# Mutating a minibinder against a peptidase S9A domain

The target is the peptidase S9A N-terminal domain-containing protein of Polaribacter filamentus.

Target sequence: MGRKKIAISITSQDKEISEIIILDIPSKTRSSEVIKNCWPSGIGGIHWLPDNSGLIYTHIPEIDKNSKNYILNTASVIYKLGDSPKNSKTLFSKTNNPELDLKSKDFCIIYFWNQTDKYLIAKVGGIGFKDYYYAPVNSITNKKIQWKPLFKKNIK

Starting binder: MSKKNEAYLYLIRIDDDQKDFVYFFQASQELSEEELEIVVEFLKDYLVENKGIDLELYKFKKEYEDEN

In silico complex, binder last:
Amino acid sequence: MGRKKIAISITSQDKEISEIIILDIPSKTRSSEVIKNCWPSGIGGIHWLPDNSGLIYTHIPEIDKNSKNYILNTASVIYKLGDSPKNSKTLFSKTNNPELDLKSKDFCIIYFWNQTDKYLIAKVGGIGFKDYYYAPVNSITNKKIQWKPLFKKNIK
Amino acid sequence: MSKKNEAYLYLIRIDDDQKDFVYFFQASQELSEEELEIVVEFLKDYLVENKGIDLELYKFKKEYEDEN
């Protein structure tokens, strides 16, 4: 485990885009990296890895303020402490998971509630209820996670 | 008693007339009240220095997410 740290998601109310800063509590210093273009998910949007080596968060790769649908192609990624956010590894997205028939406007969110959980839950968010998937936490080291359906709802 | 089974999620919400700032904290371990004060002081300084916001941070609460 590492020193006690906190990830802070900073969002203004007029935007659905946040940034993440990381504070090291004992030293009262922050990481020089600011993780930008994050979906400002409340509960379930930012998760420390079990060994505290990094974070899972939802990244927004395309921002077009001239469109009502300016948030497209979100991806849940791992950011490793001390690295550049540009090197983050994608775990769950439309591009990386074509077999799941995800749409560009779907939010690709991973839930990992307790660091002792053995499974990741991948949720397809959006208007209405969408599909849920699961995979073992240790599969995050795989080149590609094999997401299995947890259950499916009728799309509304 | 077993706090290790709970998510270490903290919510700080600061309201003004037309804009809310919502800060979600995900701690790697449970924070004490003293450690939360460190976070609050850091956030005040960060917002002044990097966002030009002089924040009155006196509405804080600790929230635990859905437990087991």
């Amino acid at each position: 485990m590492g020193r006690k740290k906190i990830a802070i998601s900073i969002t203004s109310q007029d935007k659905e885009i946040s940034e993440i800063i990381i504070l090291d509590i004992p030293s009262k210093t922050r990481s020089s990296e600011v993780i930008k273009n994050c979906w400002p998910s409340g509960i379930g949007g930012i998760h420390w890895l079990p060994d505290n080596s990094g974070l899972i968060y939802t990244h927004i790769p395309e921002i077009d303020k001239n469109s009502k649908n300016y948030i497209l192609n979100t991806a849940s990624v791992i950011y490793k402490l001390g690295d550049s956010p540009k090197n983050s590894k994608t775990l769950f997205s439309k591009t990386n998971n074509p077999e799941l028939d995800l749409k560009s406007k779907d939010f690709c969110i991973i839930y990992f509630w307790n660091q002792t959980d053995k499974y990741l839950i991948a949720k397809v968010g959006g208007i209405g209820f969408k599909d849920y998937y699961y995979a073992p936490v240790n599969s995050i080291t795989n080149k590609k996670i094999q997401w299995k359906p947890l259950f499916k709802k009728n799309i509304k | 008693m077993s706090k290790k089974n709970e998510a270490y999620l903290y919510l700080i919400r600061i309201d003004d007339d037309q804009k809310d700032f919502v800060y979600f904290f995900q701690a790697s371990q449970e924070l004490s009240e003293e450690e939360l004060e460190i976070v609050v002081e850091f956030l005040k300084d960060y917002l002044v220095e990097n966002k030009g916001i002089d924040l009155e941070l006196y509405k804080f609460k600790k929230e635990y997410e859905d437990e087991n």

All structures and outcomes here come from computation, and none was measured in an experiment.

## Step 1: F25I, S28A, Q29V

Problem: Is this variant predicted to bind more tightly than the starting design?

Solution: No, about as tightly. The mutations shrink binder strand residue 25 and remove polar groups from the following loop. Neither design has a reliable placement on the target, so the start remains the incumbent, the best design so far.

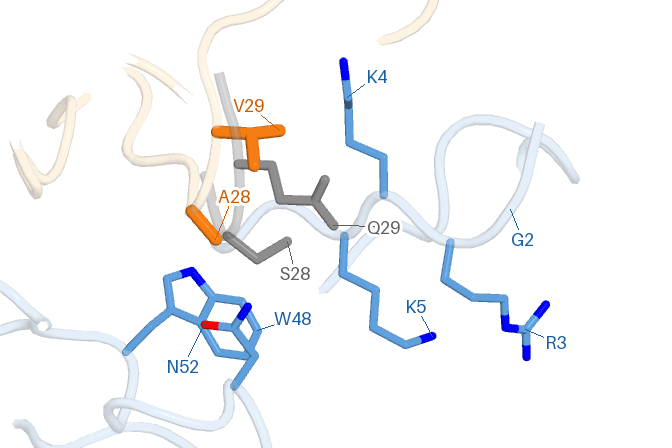
S28A and Q29V near target K4, K5, W48 and N52, with old side chains gray, new ones orange and target residues blue. The close-ups each come from a single predicted structure, whose polar contacts are dashed; the text follows the consensus of the predictions, so the two can differ.

## Step 2: K19E, D20E, Q26W

Problem: Would predicted binding be weaker than the incumbent's, or stronger?

Solution: Probably neither; roughly equal. Reversing a loop charge, lengthening a strand acid and adding a large ring to that strand still leave the binder's position uncertain. The mutations are dropped.

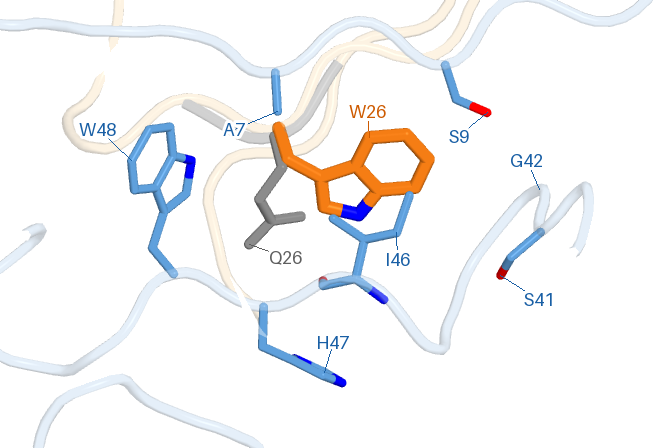
Q26W with target A7, I46, H47 and W48.

## Step 3: E6D, A7V, L43I

Problem: Is predicted binding lost with these mutations?

Solution: No, it's about unchanged. These conservative swaps in the binder's opening loop, first strand and helix yield no trustworthy complex, and the start stays.

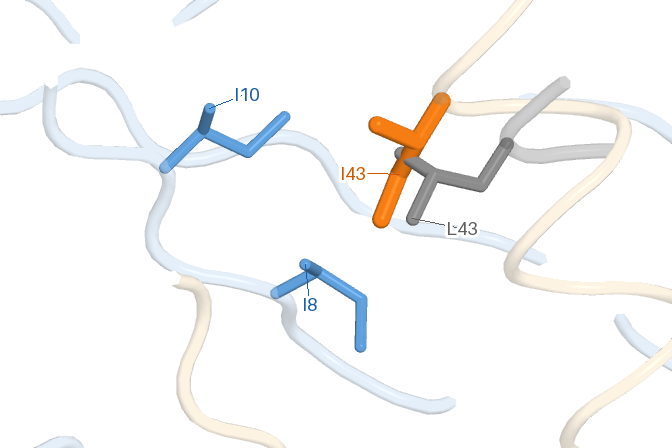
L43I with target I8 and I10.

## Step 4: E6G

Problem: Is the E6G variant predicted to bind more tightly than the incumbent?

Solution: No, about equally. Glycine removes a charge and allows the opening loop more freedom, but the binder still finds no definite site. E6 is retained.

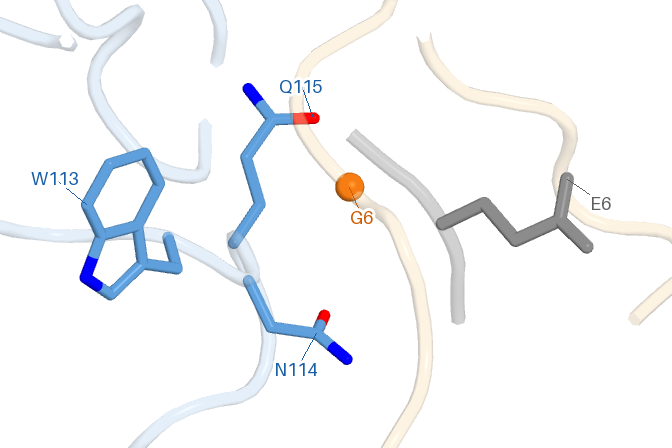
E6G with target W113, N114 and Q115, the old binder superposed on the new pose.

## Step 5: Q26L, A27P, V39T

Problem: Would this variant be expected to bind more weakly than the incumbent, or more strongly?

Solution: Much more strongly, most likely, and it becomes the incumbent. A defined complex appears. In the binder's second strand, L26 makes a backbone-to-backbone hydrogen bond with target A7, another hydrogen bond to W48, and packs against I46. P27 grazes target K5, I6 and W48, while T39 in the helix rests on target I6, I8 and L23.

Leucine plausibly suits the nonpolar surroundings better than glutamine, and proline may stiffen the strand's end, but the credit cannot be divided among the three.

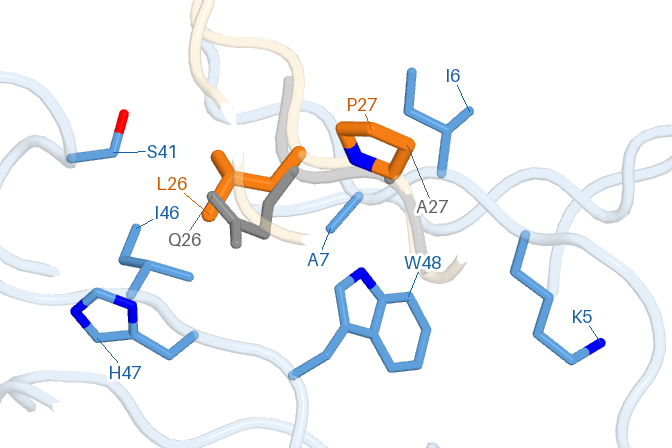
Q26L and A27P with target I6, A7, I46 and W48.

## Step 6: Y23W, E30Y, Y64S

Problem: Is binding lost in the model with these mutations?

Solution: Yes, predicted binding declines, and the incumbent stays. Strand residue 23 still packs on target I10, loop residue 30 keeps its backbone hydrogen bond to target K4, and residue 64 remains off the interface. Elsewhere, binder L26 and E35 gain packing, but binder K4 loses hydrogen bonds to target L49, P50 and N52. Tryptophan may be too bulky at 23, though the contacts single out no cause.

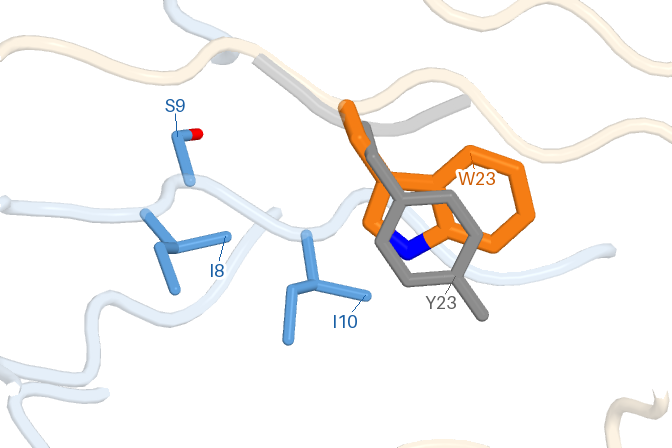
Y23W with target I8, S9 and I10.

## Step 7: V22Q, L26M, P27Q

Problem: Is this variant predicted to bind more tightly than the incumbent?

Solution: No, less tightly, so it is discarded. The binder adopts a different pose, and none of the three strand positions holds a lasting contact. Gone are the backbone pairings of 22 with target T11 and of 26 with A7, along with the packing on I46. Replacing strand-favoring valine, leucine and rigid proline with flexible side chains may undermine the pairing edge.

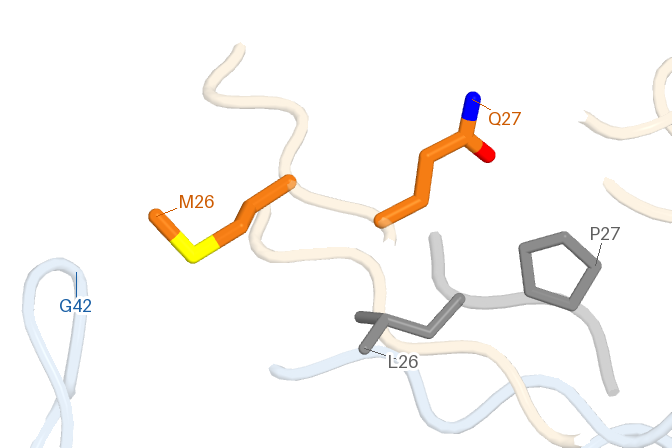
L26M and P27Q with target G42, the old binder superposed on the new pose.

## Step 8: V22T, S28A, F42M

Problem: Would modelled binding be weaker than the incumbent's, or stronger?

Solution: Stronger, most likely, and all three mutations carry forward. T22, β-branched like valine, keeps the backbone pairing with target T11. A28 gives up serine's hydrogen bonds to target K5 and N52 but retains the backbone pairing with K5 and the packing on K5, W48 and N52. In the helix, M42 keeps target L23 and trades R30 for K28 and T29.

Binder P27 and E35 gain packing, while binder K4 loses hydrogen bonds to target L49 and N52. A better fit may outweigh the missing hydrogen bonds.

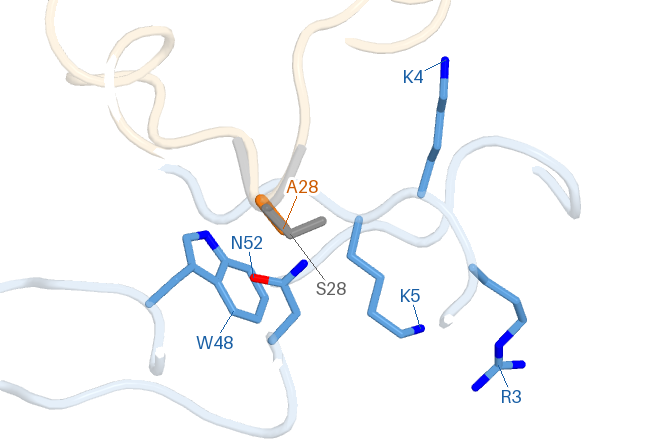
S28A with target K5, W48 and N52.

## Step 9: E6A, E30D, E35F

Problem: Do these mutations cost predicted binding?

Solution: Yes, it declines, and the incumbent stands. Binder residue 6 has no stable contact either way, and shortening loop residue 30 ends a faint touch on target K4. In the helix, F35 packs on target K4 and I25 as glutamate did, but cannot form its salt bridge with K4. That missing charge pair is a plausible cause, although binder F25 also loses contact with target I6.

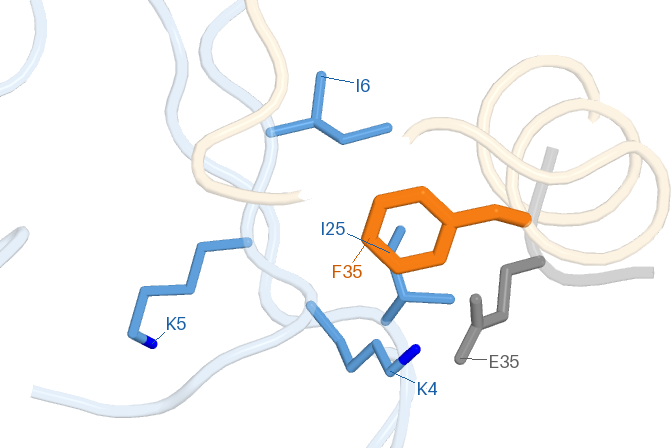
E35F with target K4 and I25.

## Step 10: L9Y, T39D, L43F

Problem: Is this variant expected to bind more tightly than the incumbent?

Solution: No, far less tightly, and it is set aside. Binder strand residue 9 stays clear of the target. In the helix, D39 adds target I25 to its contact with I6, and F43 extends from target I8 to I10 and I21. More contact need not help: placing a carboxylate between isoleucines probably costs it water without offering a partner, and the ring may crowd the helix.

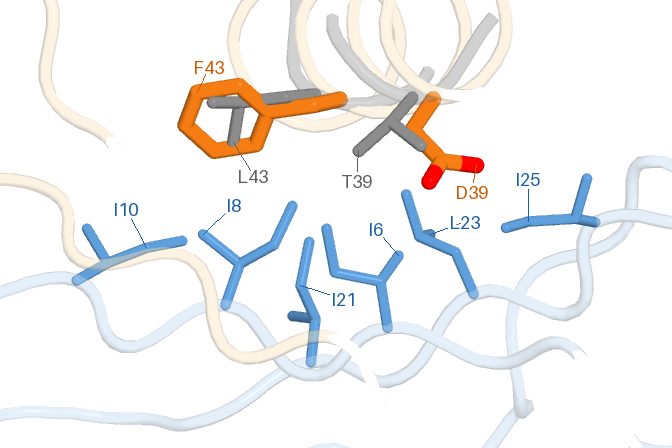
L43F and T39D with target I6, I8, I10, I21 and I25.

## Step 11: F24V, I38W

Problem: Would predicted binding be weaker than the incumbent's, or stronger?

Solution: Probably neither; roughly equal, so the incumbent remains. In the strand, V24 keeps the backbone pairing with target S9 and the packing on S41, but no longer reaches G42. In the helix, W38 adds target L23 to I25 and K28. Binder L43 and L47 pick up target I10, while M42 loses target K28 and T29. The gains and losses may cancel.

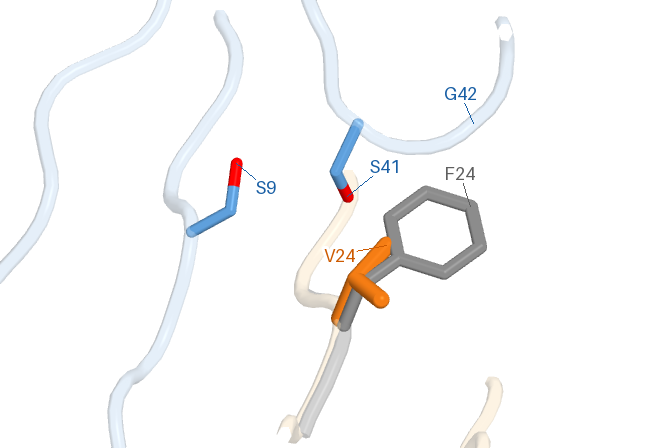
F24V with target S9, S41 and G42.

## Step 12: K4R, K19V

Problem: Is predicted binding lost with these two loop mutations?

Solution: No, it's gained, and both are kept. Binder K4 donated a hydrogen bond to the backbone of target P50, whereas R4 lightly brushes W48, L49, P50 and N52. V19 just reaches target Q13, where lysine had no lasting contact, and binder A28 gains a backbone hydrogen bond to target N52. These small shifts do not clearly explain the gain.

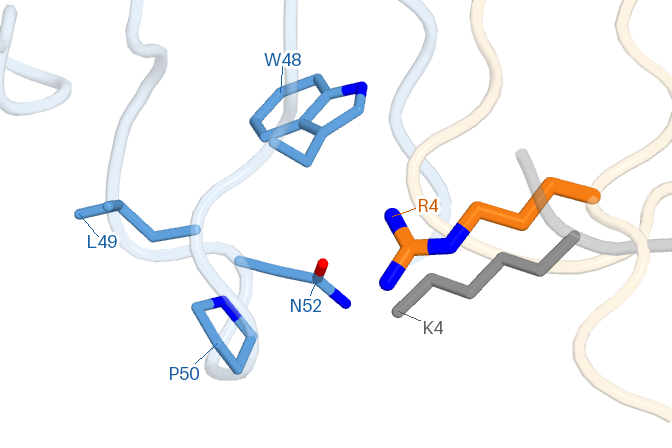
K4R with target W48, L49, P50 and N52, the old binder superposed on the new pose.

## Step 13: Y23V

Problem: Is the Y23V variant predicted to bind more tightly than the incumbent?

Solution: Yes, more tightly, and it takes over. Tyrosine lay against target I8 and I10, while valine touches only I10. Binder L47 gains contact with target I10, and L26 loses its packing on A7. As the only mutation, valine earns the credit. A compact, β-branched residue probably favors the strand and leaves room for the helix, which also fits the decline in the variant carrying W23.

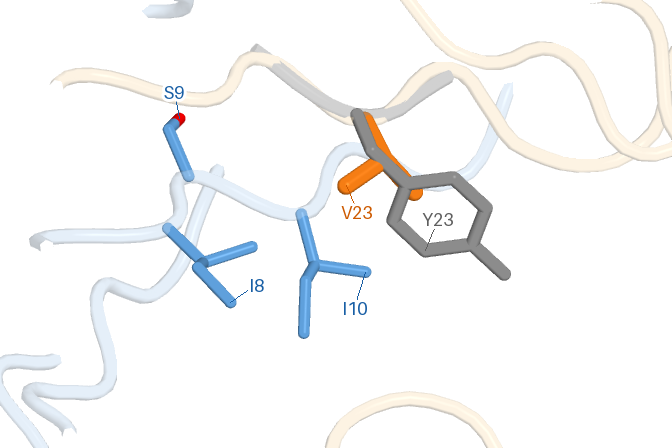
Y23V with target I8, S9 and I10.

## Step 14: F21Y, F25I

Problem: Would this variant be expected to bind more weakly than the incumbent, or more strongly?

Solution: More weakly, most likely, so both strand phenylalanines stay. Y21 packs on target S12 as before. Binder I25 keeps target I8 but loses I6, and binder L26, P27 and L31 each shed a contact, though I38 gains one. The smaller residue at 25 may underfill the nonpolar patch, but the added hydroxyl at 21 could also matter.

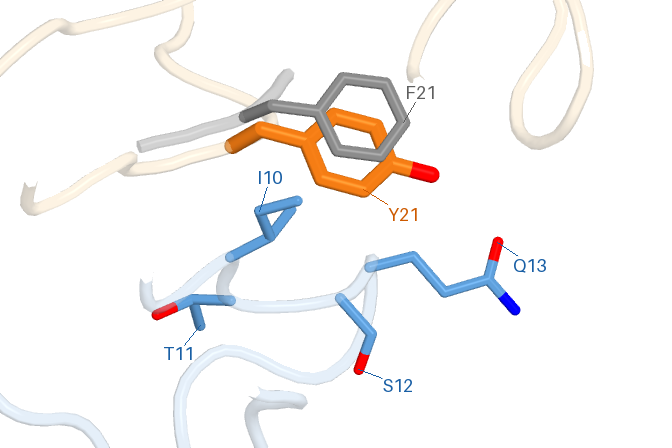
F21Y with target I10, T11, S12 and Q13.

## Step 15: L31I, L43V, K51H

Problem: Is binding lost in the model with these mutations?

Solution: No, predicted binding is gained, making this the incumbent. Loop residue 31 moves from target K4 and I6 to I25. In the helix, residue 43 shifts from target I10 to I8, and H51 replaces lysine's salt bridge to target E19 with a hydrogen bond. Binder Q18 now packs against and hydrogen-bonds to target Q13, and F24 reaches I46. The binder may seat better overall, though no mutation is isolated.

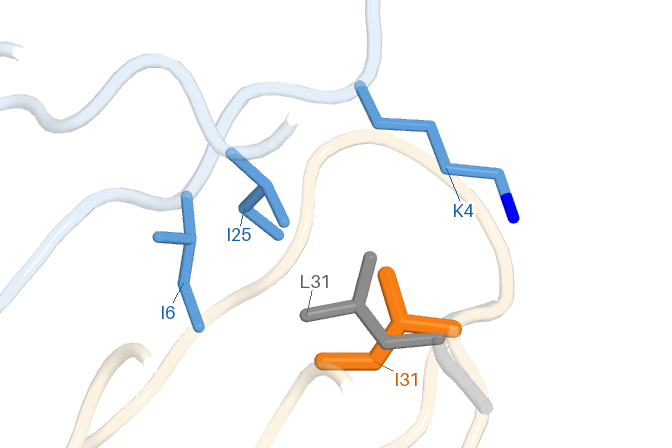
L31I with target K4, I6 and I25.

## Step 16: F21W, V43L

Problem: Is this variant predicted to bind more tightly than the incumbent?

Solution: No, about as tightly, and the incumbent stays. The larger strand residue W21 covers target I10 and T11 as well as S12, and L43 returns from target I8 to I10. Binder Q18, F24 and L47 lose their packing on target Q13, I46 and I10, respectively, perhaps offsetting the wider ring.

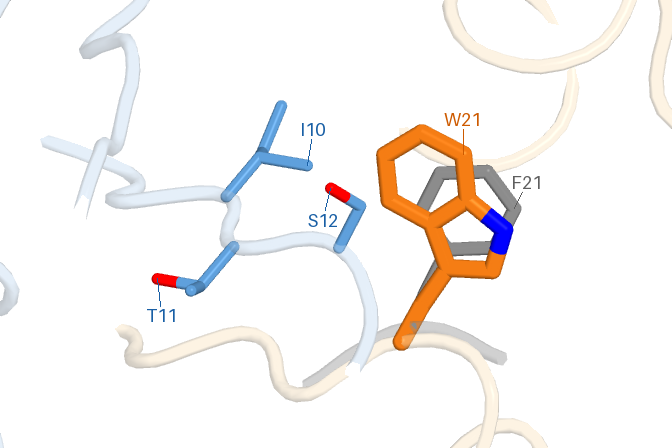
F21W with target I10, T11 and S12.

## The resulting design

The best design is the one from step 15, which also carries the mutations of steps 5, 8, 12 and 13. It has a confidently modelled interface and is predicted to bind far better than the start.

Final sequence: MSKRNEAYLYLIRIDDDQVDFTVFFLPAQEISEEELEITVEMVKDYLVENHGIDLELYKFKKEYEDEN

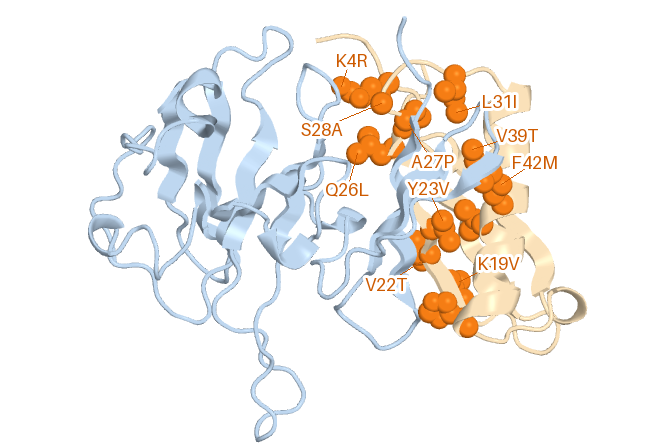
The whole final complex, with the target pale blue, the binder pale orange and side chains that differ from the start as orange spheres.

## What the target wants

The predictions favor a binder that pairs with the target's strand, using the backbone of binder residues 20, 22, 24, 26 and 28 against target Q13, T11, S9, A7 and K5. Along this edge they favor mostly nonpolar side chains: compact valine at 23 on target I10, phenylalanine at 25 over I6 and I8, and leucine at 26 against I46, H47 and W48, followed by proline and alanine.

The binder's helix covers the neighboring nonpolar surface, with modest, uncharged residues at 39 and 43 and methionine at 42 on target L23. Polar partners lie around the rim: binder E35 for target K4, Y46 and H51 for target E19, Q18 for target Q13, and R4 for target N52.

The predictions disfavor variants with aspartate at 39 and phenylalanine at 43, flexible replacements at 22, 26 and 27, tryptophan at 23, a smaller residue at 25, or no acid at 35. Each of these came with other mutations, so the individual warnings are inferences. The clearest single result is Y23V, where a smaller side chain improves predicted binding.